The target is a bacterial nicotinamidase.

Target sequence: MDSLVIVDCQYDFIDGSLACSGSHEAVAYLINFINRHEMEVLYTSDWHSPANRSFKVNGGIWPIHCVAGEKGSALDRHFFADIIDVKNRPNEENIFHKGMDDIVEEYSAFHGINKKGIPLGTMVTDHVYVGGIASEYCVKETVFELLKAGHKVTLLVKGLGYVDYNGHLVAIDAMKKLGVEILE

Starting nanobody (VHH), numbered sequentially: EVQLVESGGRLVRTGGSLRLSCAASGRTFSDLHFGWFRQAPGKEREVVAAISSSAGITRHADFVKGRFTISRDNAKNTVYLQMNSLKPEDTAVYYCAADSVGGGGEGTVYWGQGTQVTVSS

In silico complex, binder last:
């Protein structure tokens, strides 16, 4: 059985403060993919304090986003409602939080931890499917860490949201050149 | 556009208390994320505390933990910094800053002009 990593499908990246292009379509695609394939599904989430240095007000480059406890940090409700196999809906064991250290910019979800402190990178299978938001940042960096750890990675292109379309294409090409299988 | 006006900075003795205020105008206050920052002479500006927009979630820097408290009053469009157990090393210009959570990626950071806090021994 393979695993699927759903990167950061949170309201702030879908229609909130850092809304990304294609995010609604990506979420819909990913839910359909989950319902048509037998996989272990793992979710990642940016989980920032309000003092996180990634924010413009704190010296970073991003709008304020995914502050833990604000609505914008929540995963899209359709993952809870529309996934047929209940064990693959988001829960305490399969949600992995990242970006909790205020002074470290943590794009990759590979070291994200669940409620029991277990890192995502220890929970994935040998072959990992990846989708989510954003293709040129958190998705790309998560894929790079998965490859460095020796995993085979398949990228679900229709399951990607992105900040900038050209950056999205560049990121996909960079991942392909490193041996990622691209599923259109 | 957001305008921020800090007030309340003054000279206080070591161990004293002081409350800073930041009055905000020009946008819906509840959509704004706020921070208090400080800059001592010859040092880089550093974050003191931050408060999120609608849920009011707070974070305080470790060097002020237990001594300073950020809060907001949405009815008065004002953010506060309550400063207790003041030390000479808290001497700095204190700045209020705001950013929008709903700006669709166009977030502009707004800064006040600052208020001087001086803590004497």
């Amino acid at each position: 059985m393979d695993s699927l990593v759903i990167v950061d499908c949170q309201y702030d990246f879908i229609d909130g403060s850092l809304a990304c292009s294609g995010s609604h379509e990506a979420v819909a695609y990913l839910i359909n993919f989950i319902n048509r394939h037998e996989m272990e599904v793992l979710y990642t989430s940016d989980w920032h304090s309000p003092a996180n240095r990634s924010f413009k007000v704190n010296g970073g480059i991003w709008p304020i986003h995914c502050v833990a406890g604000e609505k914008g940090s929540a995963l899209d409700r359709h993952f809870f409602a529309d996934i047929i196999d209940v064990k693959n809906r988001p829960n305490e064991e399969n949600i992995f939080h990242k970006g909790m250290d205020d002074i470290v910019e943590e794009y990759s979800a590979f070291h994200g931890i669940n409620k029991k402190g277990i890192p995502l990178g220890t929970m994935v299978t040998d072959h990992v499917y990846v989708g989510g938001i954003a293709s040129e940042y958190c998705v790309k960096e998560t894929v790079f860490e998965l490859l460095k750890a020796g995993h085979k990675v398949t990228l679900l292109v229709k399951g990607l949201g992105y900040v900038d379309y050209n950056g999205h294409l560049v990121a996909i090409d960079a991942m392909k050149k490193l041996g990622v299988e691209i599923l259109e | 556009e957001v305008q921020l006006v800090e007030s309340g900075g003054r000279l206080v003795r070591t161990g004293g208390s002081l409350r800073l205020s930041c009055a905000a105008s020009g946008r819906t206050f509840s959509d704004l994320h706020f921070g208090w920052f400080r800059q001592a002479p010859g040092k880089e500006r550093e974050v003191v505390a931050a408060i999120s927009s609608s849920a009011g979630i707070t974070r305080h820097a470790d060097f002020v933990k237990g001594r300073f408290t950020i809060s907001r009053d949405n009815a008065k469009n004002t953010v506060y910094l309550q400063m207790n157990s003041l030390k000479p090393e808290d001497t700095a210009v204190y700045y209020c800053a705001a950013d929008s959570v709903g700006g669709g990626g166009e977030g502009t950071v707004y800064w006040g002009q600052g208020t001087q806090v001086t803590v004497s021994s």

Nothing here rests on measurement; every structure and every effect on binding is predicted.

In the first trial, the S52H mutation is predicted to compromise affinity for the target. Ser52, in the nanobody's CDR2, rests against target Glu70 and hydrogen-bonds to it. With histidine there, the complex cannot be modelled reliably. The ring is probably too bulky for a spot where a small hydroxyl meets a carboxylate, and the starting design remains the incumbent.

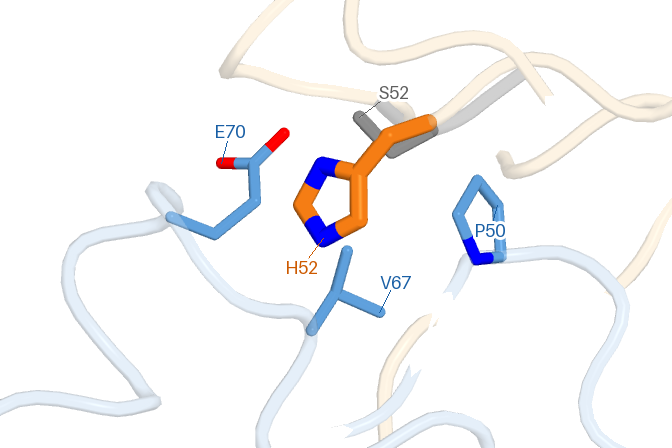
S52H near target Pro50, Val67 and Glu70, overlaid on the earlier pose, with the old side chain gray, the new one orange and target residues blue. These views use one predicted model apiece and draw its polar contacts as dashes; a bond that most other predictions lack is treated as absent in the text.

D99W vs. the incumbent: predicted weaker. Asp99 in CDR3 lies against target Ile64. A hydrophobic partner for isoleucine sounds reasonable, but the variant has no convincing binding mode, perhaps because an indole needs more room than is available.

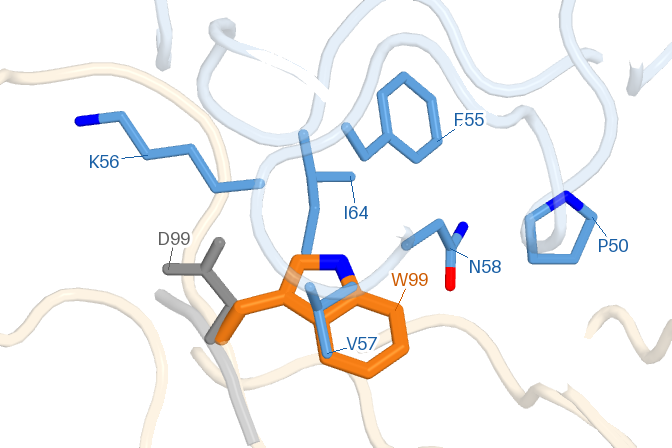
D99W overlaid on the earlier pose, near target Phe55, Val57 and Ile64.

Flagging R59Q: probably looser than the incumbent, by prediction. Arg59 in CDR2 runs along target Ser49, Pro50 and Ala51 and forms a salt bridge with Asp102. Glutamine is shorter and neutral, so it cannot supply that charge pair, which may explain why the variant's placement is uncertain.

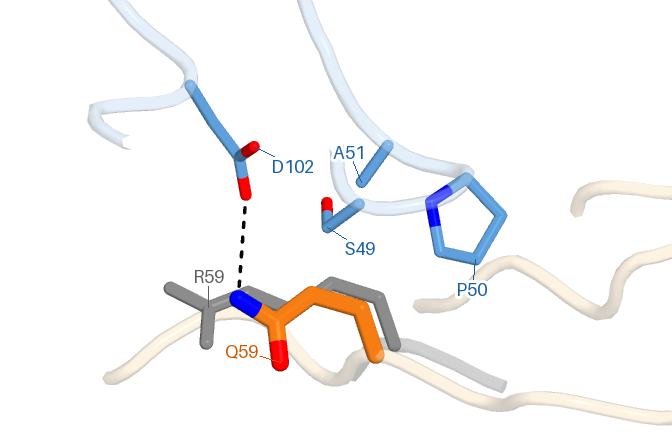
R59Q with target Ser49, Pro50, Ala51 and Asp102.

The A50S mutation lowers computed affinity. The methyl of CDR2's Ala50 nestles against target Pro50 and Ala51, whereas the serine variant yields no dependable complex. Burying a hydroxyl on this nonpolar patch likely costs more than it returns.

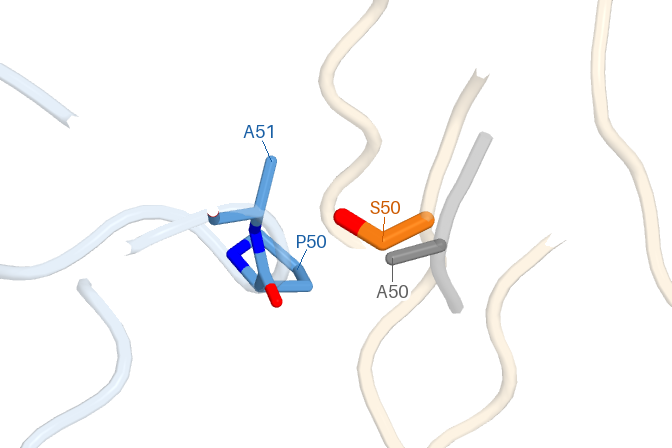
A50S beside target Pro50 and Ala51.

A50Y vs. the incumbent: modelled as weaker. Tyrosine offers target Pro50 and Ala51 much more surface, yet no clear binding geometry emerges. Taken with serine, this suggests that the position needs to be both small and nonpolar.

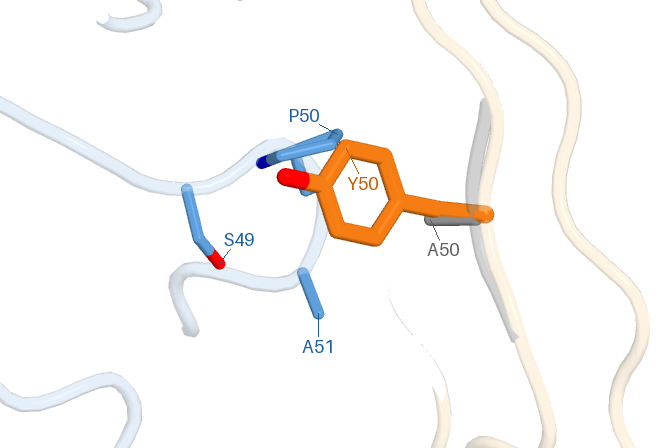
A50Y overlaid on the earlier pose, near target Ser49, Pro50 and Ala51.

Flagging G105R: expected to be far tighter than the incumbent. Gly105 in CDR3 only grazes target Ser17, Lys56 and Pro63. Arginine lies against target Leu18, Trp62, Pro63 and Val163, and the backbones of nanobody residues 104 and 105 both gain hydrogen bonds to target Lys56. The side chain's partners are nonpolar, so its long reach may matter more than its charge. This variant becomes the incumbent.

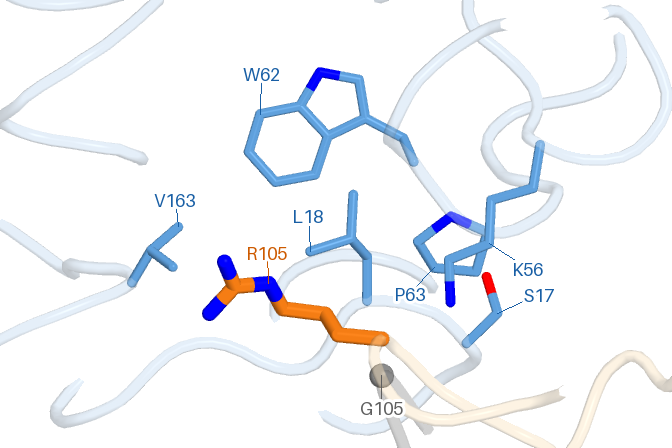
G105R among target Leu18, Lys56, Trp62, Pro63 and Val163.

The G104I mutation severely compromises predicted affinity. Gly104's backbone bond to target Lys56 gives way to a glancing contact with Ser17. Elsewhere in CDR3, Gly107 also loses its bond to Lys56, and Arg105 leaves target Trp62 and Val163. New contacts, from nanobody Val101 to target Ile64 and from Arg105 to the target's Ala19 backbone, do not compensate. The loop may need a shape that glycine adopts most easily.

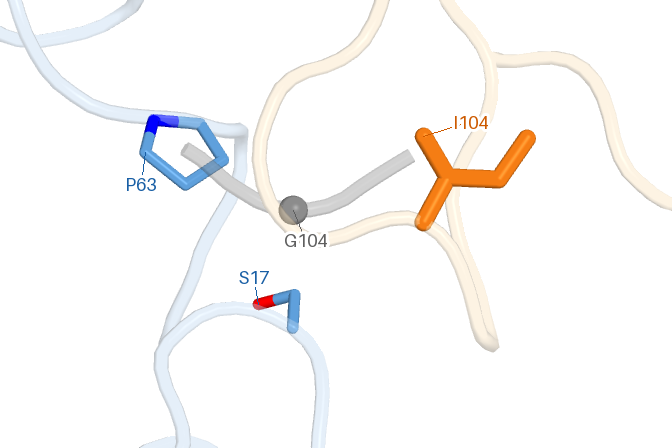
G104I near target Ser17 and Pro63.

R59W vs. the incumbent: predicted much weaker. Tryptophan could in principle cover target Pro50, but it cannot replace the salt bridge to Asp102, and the variant finds no trustworthy fit. As with glutamine, the missing charge is a plausible cause.

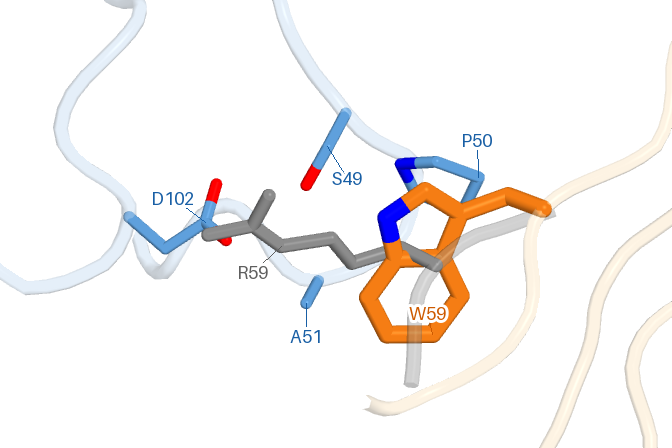
R59W with target Ser49, Pro50, Ala51 and Asp102.

Flagging H33R: expected to be far looser than the incumbent. His33 in CDR1 touches target Pro50 and Ile64 and hydrogen-bonds to the Pro50 backbone. Arginine leaves the docking unresolved. It can donate hydrogen bonds too, but presumably not with the geometry of a compact ring.

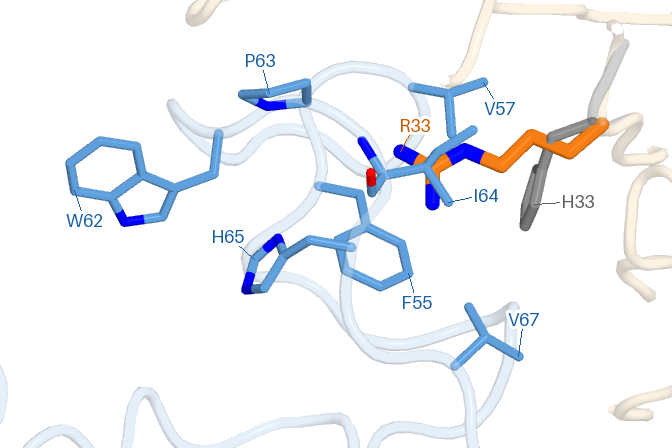
H33R overlaid on the earlier pose, near target Phe55, Val57 and Ile64.

The I57Y mutation sharply reduces modelled affinity. Ile57 in CDR2 makes hydrophobic contact with target Pro50 and Val67. There is no reliable tyrosine complex to inspect, but a long, rigid ring may crowd a surface that suits a branched aliphatic group.

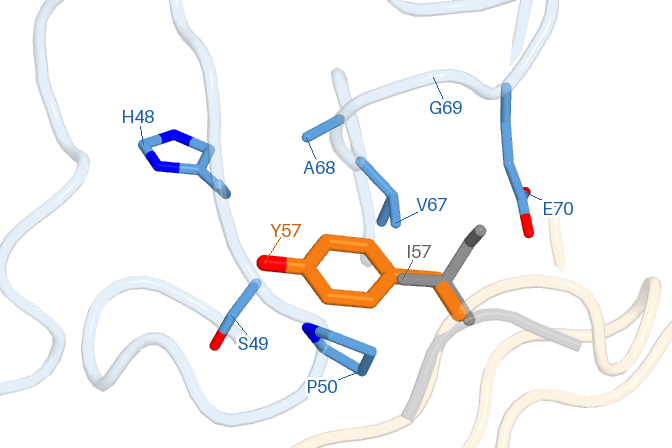
I57Y among target Pro50, Val67, Gly69 and Glu70.

G104S vs. the incumbent: computed to be weaker. Serine keeps no consistent contact with the target. The backbone bonds from CDR3 positions 104 and 107 to target Lys56 disappear, as does Arg105's contact with target Trp62. Even a small side chain seems to disturb this loop.

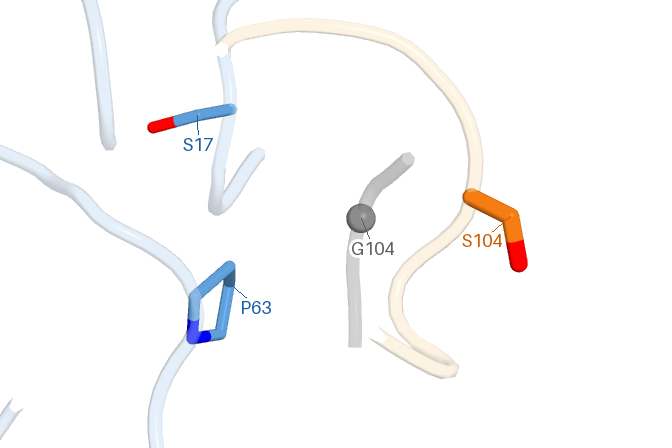
G104S near target Ser17 and Pro63.

Flagging H33S: probably much looser than the incumbent, as modelled. The nanobody can no longer be placed with any certainty. Serine is likely too short to span target Pro50 and Ile64 or to reach the backbone as histidine does, so shrinking this residue helps no more than lengthening it.

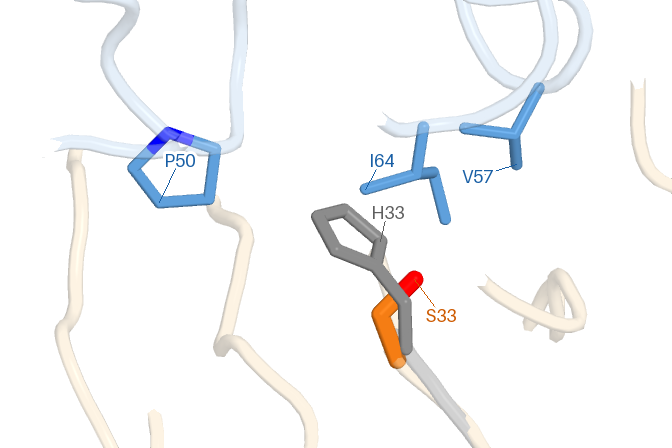
H33S overlaid on the earlier pose, near target Pro50, Val57 and Ile64.

The E106L mutation compromises predicted affinity. At this CDR3 position, glutamate and leucine both merely brush target Lys56, so the contacts do not explain the result. Losing a loose attraction to the lysine's positive charge is one possibility.

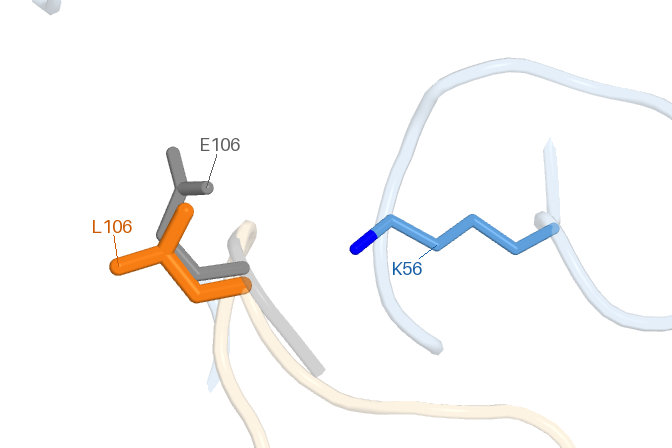
E106L beside target Lys56.

T58I vs. the incumbent: predicted far weaker. Thr58 in CDR2 hardly meets target Pro50, yet isoleucine leaves the complex poorly defined. So faint a contact cannot account for that. The effect may be indirect, through the flanking nanobody residues Ile57 and Arg59.

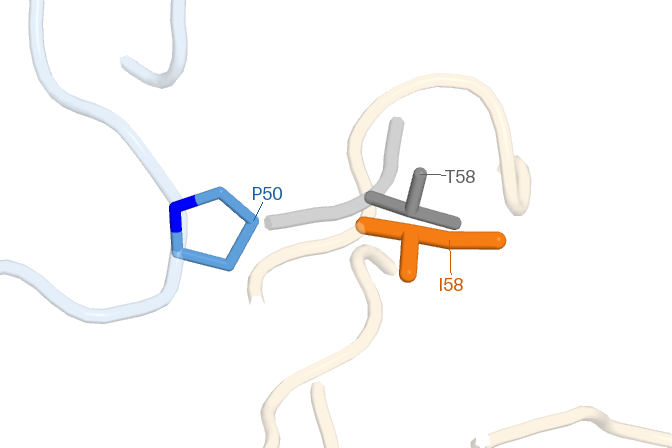
T58I beside target Pro50.

Flagging S52L: expected to be much looser than the incumbent. Leucine removes the hydroxyl that bonds to target Glu70 and would put a greasy group beside a charge. No credible complex results. Both this and histidine point to a need for a small hydrogen-bond donor.

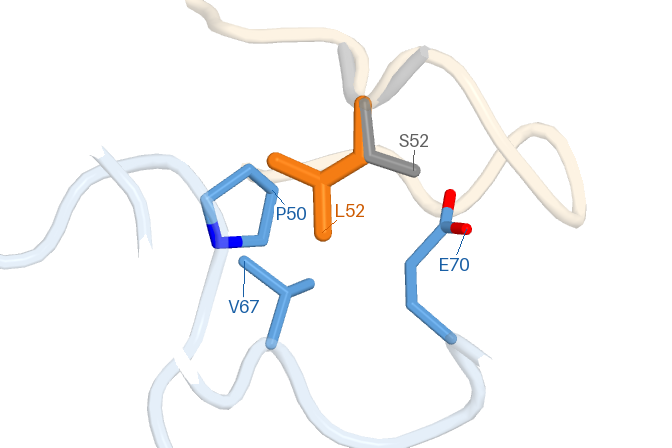
S52L overlaid on the earlier pose, near target Pro50, Val67 and Glu70.

The A55K mutation boosts predicted affinity. Ala55 in CDR2 already touches target Glu70 and bonds to it through the main chain. Lysine keeps both interactions and adds a hydrogen bond to the target's Gly69 backbone, and its charge may also suit the nearby acid. Nanobody Ile57 picks up contact with Glu70, while Arg105 loses target Val163. Lys55 joins Arg105 in the incumbent.

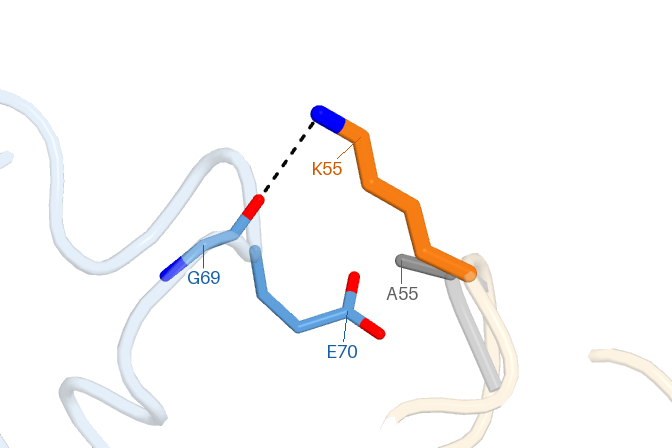
A55K with target Gly69 and Glu70.

G104V vs. the incumbent: modelled as far weaker. Valine gives up the backbone bond to target Lys56 and only skims Ser17. Its neighbor Arg105 gains a hydrogen bond to the target's Val163 backbone but comes off Pro63. Both beta-branched replacements carry large penalties, consistent with a loop that needs backbone freedom here.

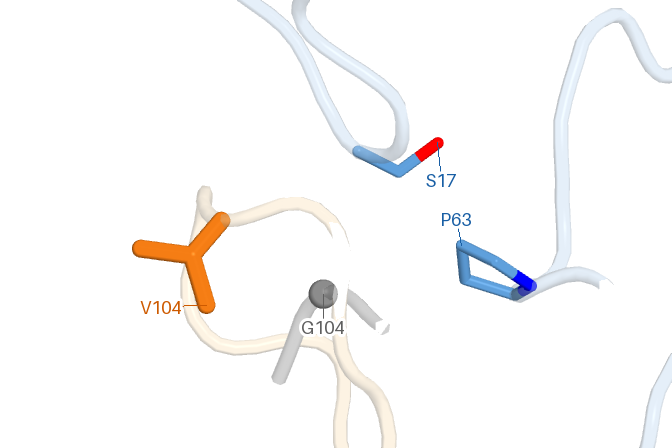
G104V near target Ser17 and Pro63.

Flagging D99E: probably tighter than the incumbent, by prediction. Glutamate preserves this CDR3 position's contact with target Ile64 and adds hydrogen bonds to the backbones of Val57 and Ile64. The charge is unchanged, so the extra methylene apparently brings the carboxylate within reach. The mutation is kept.

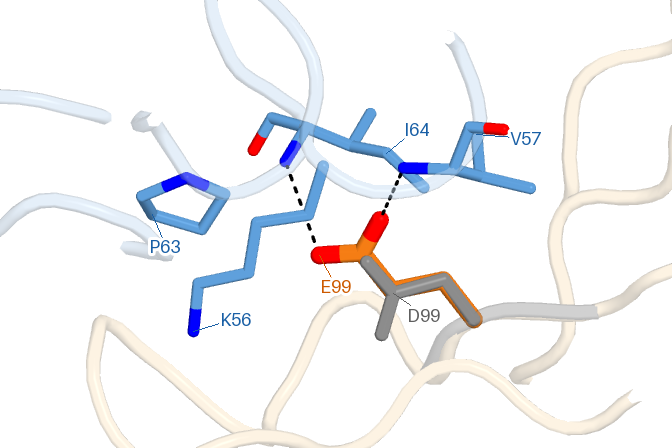
D99E among target Lys56, Val57, Pro63 and Ile64.

The best design of the series combines A55K, D99E and G105R. Its interface is modelled with confidence, and it is predicted to bind far better than the start.

Its sequence: EVQLVESGGRLVRTGGSLRLSCAASGRTFSDLHFGWFRQAPGKEREVVAAISSSKGITRHADFVKGRFTISRDNAKNTVYLQMNSLKPEDTAVYYCAAESVGGGREGTVYWGQGTQVTVSS

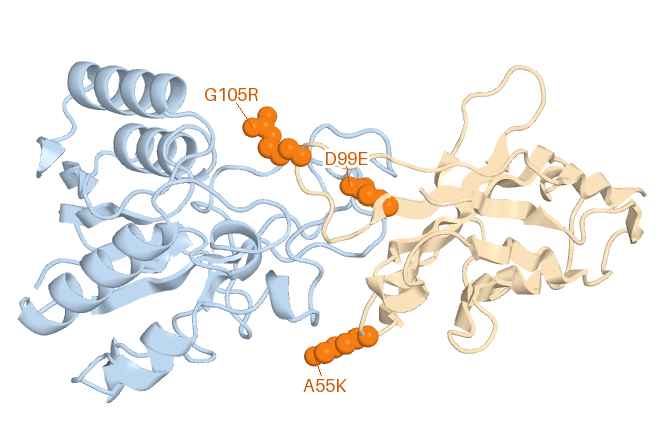
The whole complex, with the target pale blue, the nanobody pale orange and the side chains from A55K, D99E and G105R as orange spheres.

Against this target, the predictions favor a close fit around its Pro50 loop. On the nanobody, that means histidine's compact, hydrogen-bonding ring at 33, a small nonpolar alanine at 50, an aliphatic isoleucine at 57, and arginine at 59 to pair with target Asp102. Around target Gly69 and Glu70 they favor hydrogen-bond donors from CDR2: a small serine at 52, the backbone of Ser54 and a long, positive lysine at 55.

In CDR3, they favor glutamate at 99 to reach the target's backbone and arginine at 105 to cover its Leu18 and Pro63. The main chain at 105 and 107 holds target Lys56, while nanobody Phe37 and Val109, neither varied here, lie against target Val57. The changes to avoid are any side chain at 104, large groups at 50 or 52, aromatic replacements at 57 or 99, loss of His33 or of the charge at 59, and hydrophobic swaps at Thr58 or Glu106, however peripheral those two look.